Antibody Fv variants against a DUF1573 domain-containing protein

The target was a DUF1573 domain-containing protein from Bacteroidota.

Target sequence: MKKLLFTLSLLGLLLSAGLSHGQNVVPVASASPAKAAVINFKATTHDFGKIKMGAPVTAEFTFTNTGNAPLSITSVAPSCGCTVSSYTQEPVLPGKKGFIKATYNAKNPGVFNKSIAVTANTTAQNMQLFIKGEVVN

Starting Fv, numbered sequentially along each chain: VH: EVQLVQSGAEVKKPGSSVKVSCKASGGSFSYRAYSWVRQAPGQGLEWMGVILPLLDIANYAQKFQGRVTITADESTSTAYMELSSLRSEDTAVYYCARRPYGTRALAYWGQGTLVTVSS VL: NFMLTQPHSVSESPGKTVTISCTRSSGNILQNKVQWYQQRPGSAPTTVIYEDTNRPSGVPDRFSGSIDSSSNSASLTISGLKTEDEADYYCQSNDNSPFNMVFGGGTKLTVL

Folding the sequences together gives this model.
Amino acid sequence: MKKLLFTLSLLGLLLSAGLSHGQNVVPVASASPAKAAVINFKATTHDFGKIKMGAPVTAEFTFTNTGNAPLSITSVAPSCGCTVSSYTQEPVLPGKKGFIKATYNAKNPGVFNKSIAVTANTTAQNMQLFIKGEVVN
Amino acid sequence: EVQLVQSGAEVKKPGSSVKVSCKASGGSFSYRAYSWVRQAPGQGLEWMGVILPLLDIANYAQKFQGRVTITADESTSTAYMELSSLRSEDTAVYYCARRPYGTRALAYWGQGTLVTVSS
Amino acid sequence: NFMLTQPHSVSESPGKTVTISCTRSSGNILQNKVQWYQQRPGSAPTTVIYEDTNRPSGVPDRFSGSIDSSSNSASLTISGLKTEDEADYYCQSNDNSPFNMVFGGGTKLTVL
Repeated sequence: MKKLLFTLSLLGLLLSAGLSHGQNVVPVASASPAKAAVINFKATTHDFGKIKMGAPVTAEFTFTNTGNAPLSITSVAPSCGCTVSSYTQEPVLPGKKGFIKATYNAKNPGVFNKSIAVTANTTAQNMQLFIKGEVVN
Repeated sequence: EVQLVQSGAEVKKPGSSVKVSCKASGGSFSYRAYSWVRQAPGQGLEWMGVILPLLDIANYAQKFQGRVTITADESTSTAYMELSSLRSEDTAVYYCARRPYGTRALAYWGQGTLVTVSS
Repeated sequence: NFMLTQPHSVSESPGKTVTISCTRSSGNILQNKVQWYQQRPGSAPTTVIYEDTNRPSGVPDRFSGSIDSSSNSASLTISGLKTEDEADYYCQSNDNSPFNMVFGGGTKLTVL
């Protein structure tokens, strides 16, 4: 009873291990993605809350290159009233961080929601960043 | 110190091509942007295009699209500009220039290469 | 797809002040920083102002840059003019790509 069960279990394990490992084992880490930069922002919206009229405010959008190729920002296009005051102009290597700083002039009172279109040498489509808040007197 | 040394002057026939070289020394070649700017006699500066060697990306001014090819060789730290289908209007001094990180300025310029296109 | 328009020439006496304008035809001049280059005859251009107002090391403080957002224009101001300032001056800016450049037509400065 024990010897027959042990022998069948060993034979079943050997057959399963042999067949599974020999023929059906998928190679570990055999497929790598094509070389591509991937831009991954920590956050894509910044809310300033209530801000004073006539006092410009600046938000920083931090991103990581989570791809396996160098990343470069190739275009930034802010909407009216918002400017990109600075951004990482060096290539961002895999695993490294970059930034985009956006400044709102706060000249008009009231609620605002402004966009910044960002393009990079990535497989991803254009990214949009948003700044929002309310200008009060 | 950064130096950009360009190939020597050339005389070309209309319809031919010219390839100008720009060898960089001092600093990292691949982590910079290299622009090509030309200046016809008595005329202003005209941007032709740029290469980012690390990314192997080149952009061209619309006027030169289809006639200009900008390349880089990382192993020799050399950028190249090739202009095809040459005309007499292409007679100019051709400059390469390098943009340092953190600015949009072309802070380092080669000595220029005179290309004369004459029949 | 924009142009930068400069006066063809300006002249002024030594010790005086001159201002060279650079007007952007479309897009926001505040977004796309302006550079100024000096070119003496027979030489490659050199940078005198970058990113609107900054001077590279070695450029005298009598060179200054400014922006007028209401006219969508930049200005290079040279005070205390010296005969050595006689040169061609070019403004330059970008579209929304930091790599795509446009030069102004250039301004010949004569110091009389």

All structures and binding outcomes described here were computational predictions, not measurements.

(1) The first variant carried VL Q31Y in CDR-L1, where Gln31 lay against target Pro78 and hydrogen-bonded to the Val84 backbone. Predicted affinity decreased, and the starting design remained the current lead. The tyrosine could not be placed reliably; its ring may have been too bulky for this site.

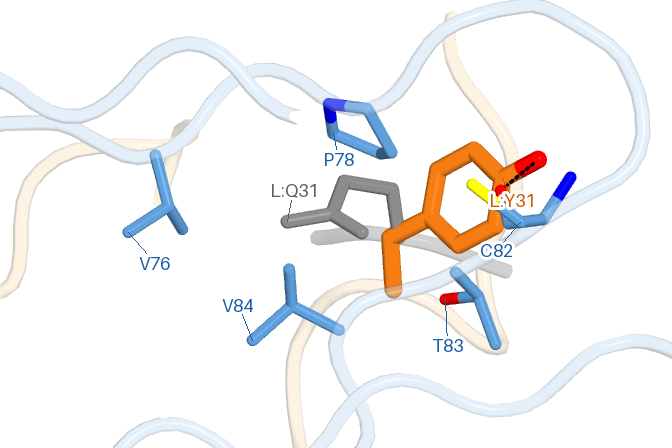
VL Q31Y, with the old side chain in gray, the new one in orange and target residues, including Pro78 and Val84, in blue. Throughout, dashed lines are the polar contacts of just the one model drawn; the text follows the consensus of the predictions, so the two can differ.

(2) VH Y31M replaced a CDR-H1 tyrosine that rested on target Pro91 and Leu93. This variant came out ahead in the prediction and became the current lead. Met31 touched only Leu93, so the gain did not reflect a wider footprint. A flexible nonpolar chain may have fitted this hydrophobic patch better than a rigid ring.

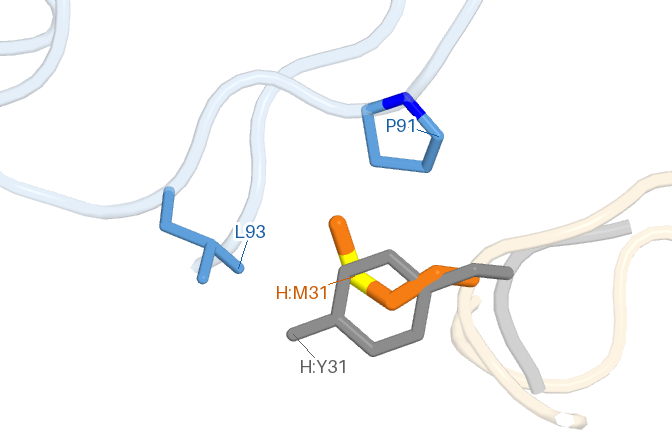
VH Y31M beside target Pro91 and Leu93.

(3) In CDR-H2, VH L54I altered a leucine in contact with target Pro70 and Pro91. The swap was predicted to stabilize the complex and was carried forward. Ile54 retained both contacts, and VH Met31 now reached target Pro91 as well. Moving the branch nearer the backbone perhaps let the two loops settle more closely around the prolines.

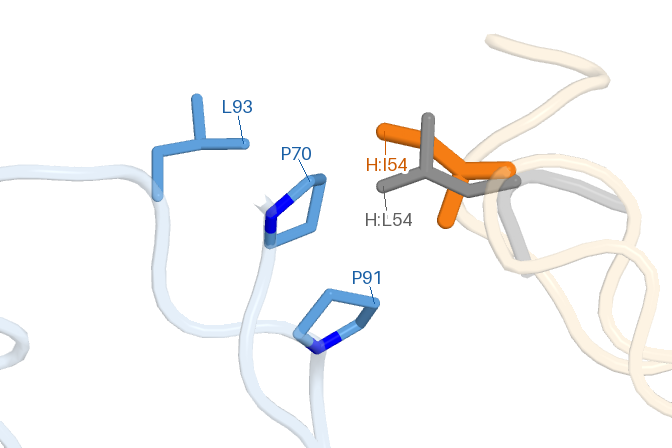
VH L54I with target Pro70, Pro91 and Leu93.

(4) VH L55T was combined with VL S97Q. VH Leu55 lay against target Pro70, Ser72 and Asn121, while VL Ser97, in CDR-L3, hydrogen-bonded to the backbone of target Thr74. Predicted affinity decreased sharply, and neither swap was kept. Both new residues only grazed the target, and the Fv shifted, bringing VH Ile57 against target Asn121. Lost packing, the lost hydrogen bond or both could have been responsible.

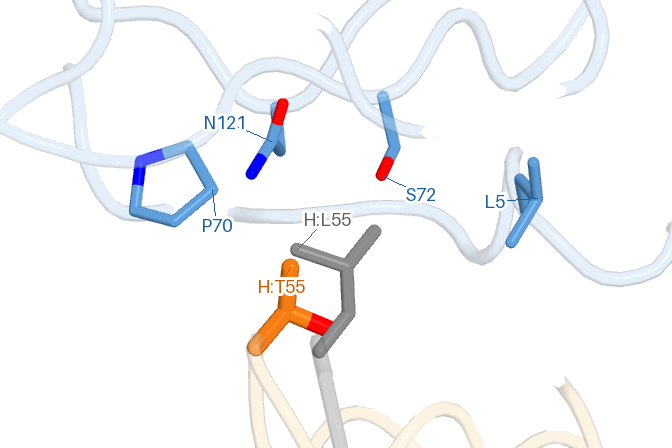
VH L55T near target Pro70, Ser72 and Asn121.

(5) The next variant paired VH P100G with VL Q31N. VH Pro100, in CDR-H3, had no persistent target contact; VL Gln31 touched target Pro78 and Val84 and hydrogen-bonded to the latter's backbone. The pair came out far ahead in the prediction, and both swaps entered the current lead. VL Asn31 preserved the hydrogen bond and the Pro78 contact and, along with VL Leu30, reached target Thr83. VH Gly100 only brushed target Glu90. The shorter amide may have drawn CDR-L1 closer, and glycine may have relaxed CDR-H3, but their contributions could not be separated.

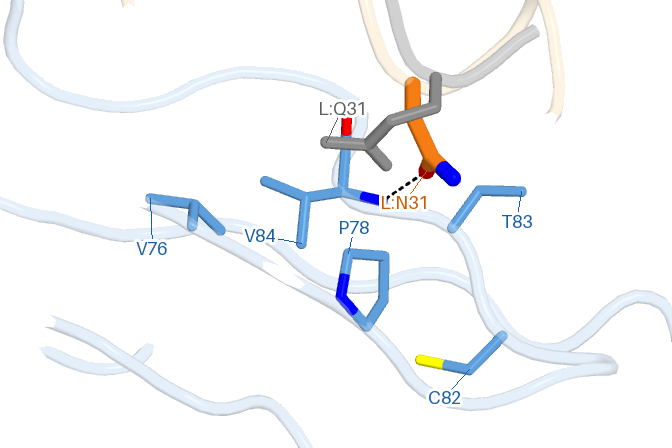
VL Q31N with target Pro78, Thr83 and Val84.

(6) VL N96G removed the side chain of a CDR-L3 residue that packed against target Val76 and Ala77 and shared a backbone-to-backbone hydrogen bond with Val76. The swap was predicted to destabilize the complex and was dropped. Gly96 made only glancing contact with target Ser75, Val76 and Tyr87. Although glycine can form the same backbone bond, the asparagine side chain probably helped hold the loop in position for it.

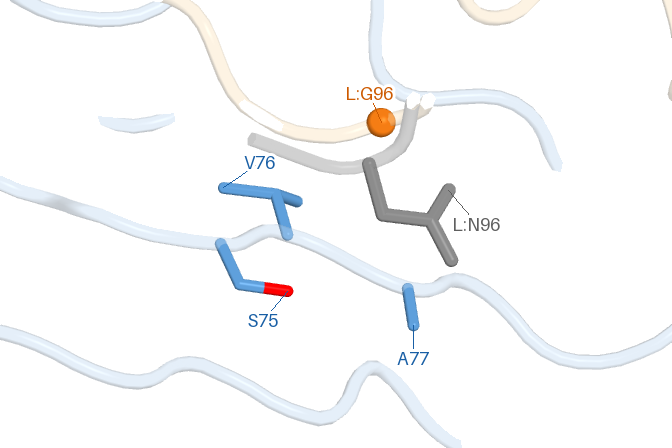
VL N96G beside target Ser75, Val76 and Ala77.

(7) VL F99Y added a hydroxyl to the CDR-L3 ring resting on target Thr74. Predicted affinity was essentially unchanged, so the current lead kept phenylalanine. Tyr99 hydrogen-bonded to target Ser72 in place of the Thr74 packing, apparently an even trade.

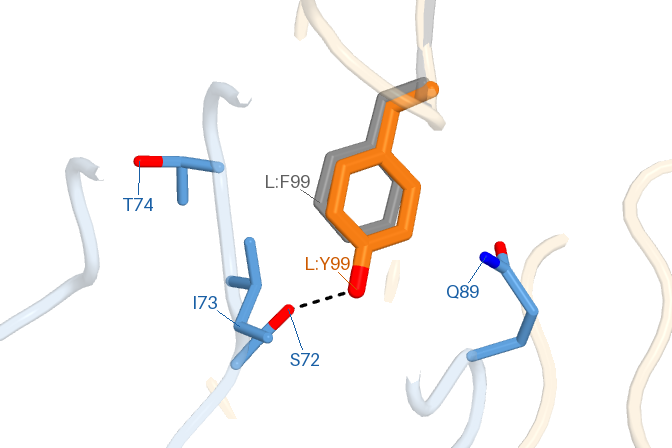
VL F99Y near target Ser72 and Thr74.

(8) VL S97T and VL P98W changed neighboring CDR-L3 residues: Ser97 bonded to the backbone of target Thr74, and Pro98 sat against target Thr74 and Tyr87. The variant came out behind in the prediction and was set aside. VL Trp98 packed against Thr74 and formed a backbone hydrogen bond with it, but VL Thr97 scarcely met the target. VH also lost interactions, including the salt bridge from Arg32 to target Glu90 and the bond from Arg99 to the target Gln89 backbone. Added bulk may have unsettled the wider interface, though neither swap was tested alone.

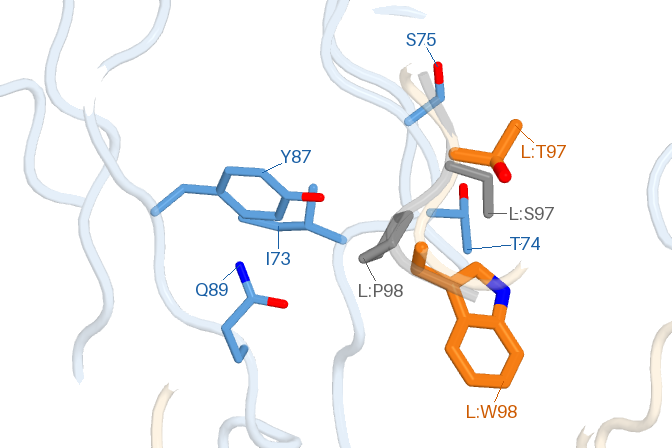
VL S97T and P98W with target Thr74, Ser75 and Tyr87.

(9) VL N31S shortened the asparagine that touched target Pro78 and Thr83 and hydrogen-bonded to the Val84 backbone. A large decrease in predicted affinity followed, and asparagine was retained. Ser31 held no lasting contact with the target, while VH Arg104 and VL Phe99 lost their packing against target Gln89 and Thr74, respectively. Serine was probably too short to reach the backbone that both amides had engaged.

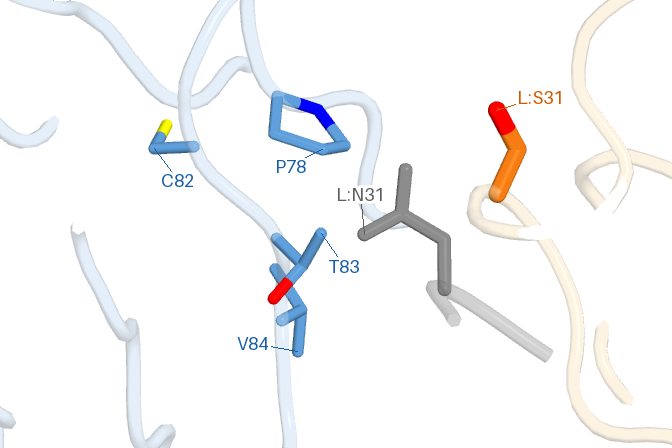
VL N31S near target Pro78, Thr83 and Val84.

(10) VH L55S put a small polar residue in place of the leucine lying against target Pro70, Ser72 and Asn121. It finished about level with the current lead in the prediction and was not adopted. Ser55 hydrogen-bonded to target Ser72 and, through its own backbone, to Asn121. These bonds, which threonine had not formed in variant 4, plausibly offset the lost packing.

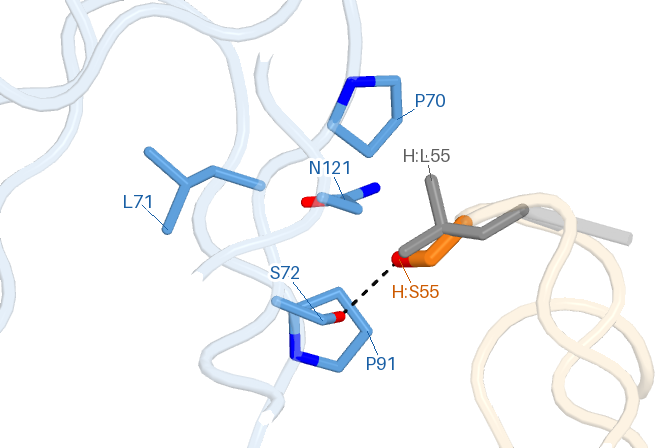
VH L55S with target Pro70, Ser72 and Asn121.

(11) VH Y101K and VL S97P replaced, respectively, a CDR-H3 tyrosine packed against target Glu90 and the serine bonded to the target Thr74 backbone. Together they were predicted to destabilize the complex severely, and both were discarded. VH Lys101 hardly reached Glu90 despite its complementary charge, and VL Pro97 touched Thr74 without a hydrogen bond. The VH Arg32 salt bridge disappeared, as did some packing by VH Leu55 and Arg104. Removing the aromatic ring, the serine's hydrogen-bond donors or both may have caused the decline.

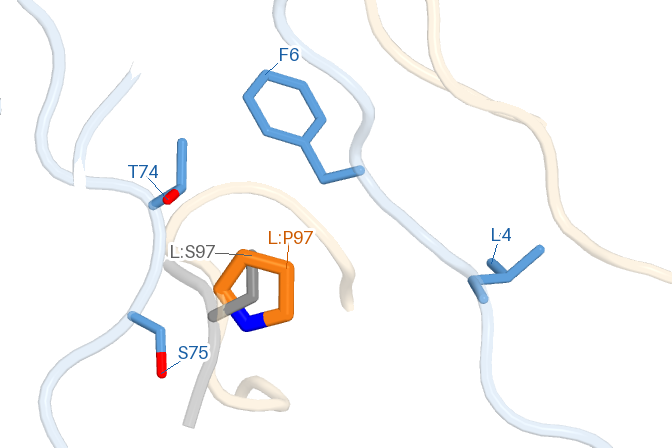
VL S97P beside target Thr74 and Ser75.

(12) VH R32Y exchanged the CDR-H1 arginine that formed the salt bridge with target Glu90. There was little change in predicted affinity, and the current lead stood. Tyr32 packed against Glu90, while VH Leu55 lost contact with target Ser72. Aromatic packing seemed able to substitute for the charge pair, perhaps because salt bridges carry a desolvation cost.

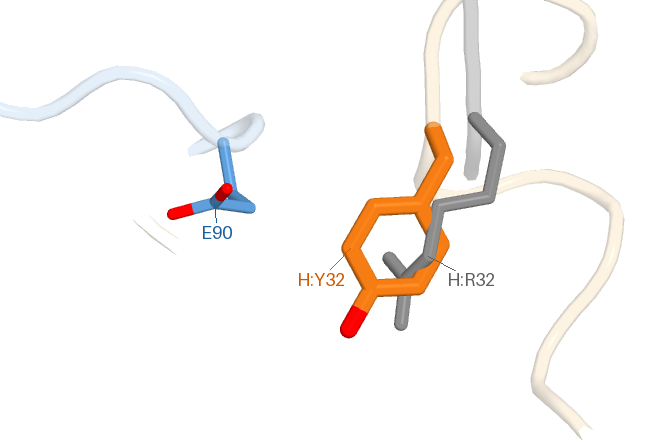
VH R32Y next to target Glu90.

(13) In CDR-H3, VH R104H replaced an arginine that leaned on target Gln89. The prediction placed this variant behind the current lead, which kept arginine. His104 maintained the packing and added a hydrogen bond to Gln89, so the contacts did not explain the result.

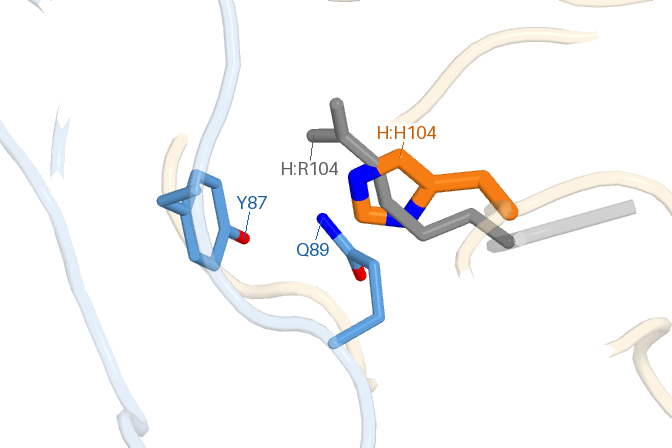
VH R104H with target Tyr87 and Gln89.

(14) VH R104K changed the same arginine against target Gln89 while preserving its charge. Predicted affinity decreased steeply, and the swap was not retained. Lys104 still touched Gln89 and hydrogen-bonded to target Tyr87, but VH Arg32, VH Leu55 and VL Ser97 lost their interactions with target Glu90, Ser72 and Thr74, respectively. Taken with the histidine result, this suggested that arginine's reach and flat guanidinium group mattered beyond charge alone.

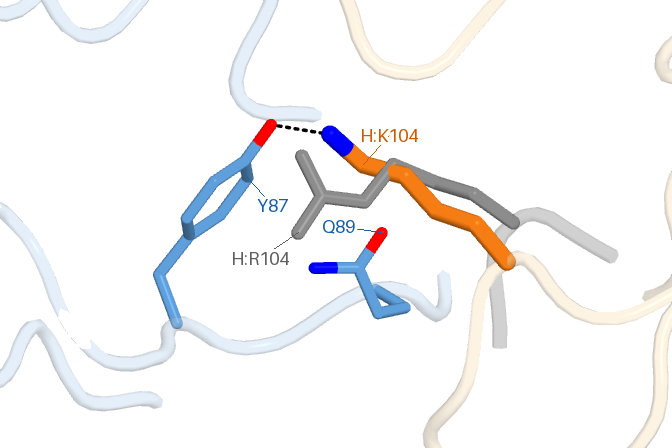
VH R104K with target Tyr87 and Gln89.

The best design overall was variant 5, carrying VH Y31M, L54I and P100G together with VL Q31N. It came out far ahead of the starting design in the prediction, with a confidently modelled interface.

Final Fv: VH: EVQLVQSGAEVKKPGSSVKVSCKASGGSFSMRAYSWVRQAPGQGLEWMGVILPILDIANYAQKFQGRVTITADESTSTAYMELSSLRSEDTAVYYCARRGYGTRALAYWGQGTLVTVSS VL: NFMLTQPHSVSESPGKTVTISCTRSSGNILNNKVQWYQQRPGSAPTTVIYEDTNRPSGVPDRFSGSIDSSSNSASLTISGLKTEDEADYYCQSNDNSPFNMVFGGGTKLTVL

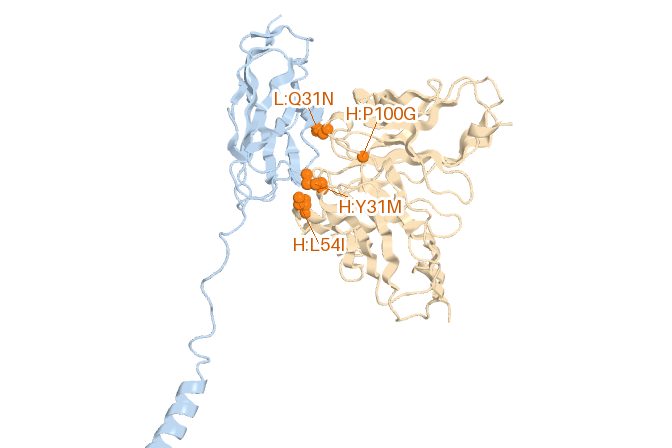
The final complex, with the target in pale blue, the Fv in pale orange and side chains that differ from the start as orange spheres.

Along the target's strands, the predictions favored residues that hydrogen-bonded to backbone. VL position 31 called for an amide able to reach target Val84, asparagine in the best design; tyrosine and especially serine were choices to avoid. VL Asn96 was preferred to glycine against target Val76. VL Ser97 and Pro98 near target Thr74, and VH Tyr101 on target Glu90, appeared worth keeping, although they were changed only in paired swaps. The same caveat applied to VH Gly100.

Over target Pro70, Pro91 and Leu93, the predictions favored nonpolar side chains of a particular shape: methionine at VH 31 and isoleucine at VH 54. Beside target Gln89, VH 104 was best left as arginine, with histidine and particularly lysine disfavored. There was more latitude at VH 32, VH 55 and VL 99, where tyrosine, serine and tyrosine, respectively, exchanged one kind of contact for another with little effect on predicted affinity.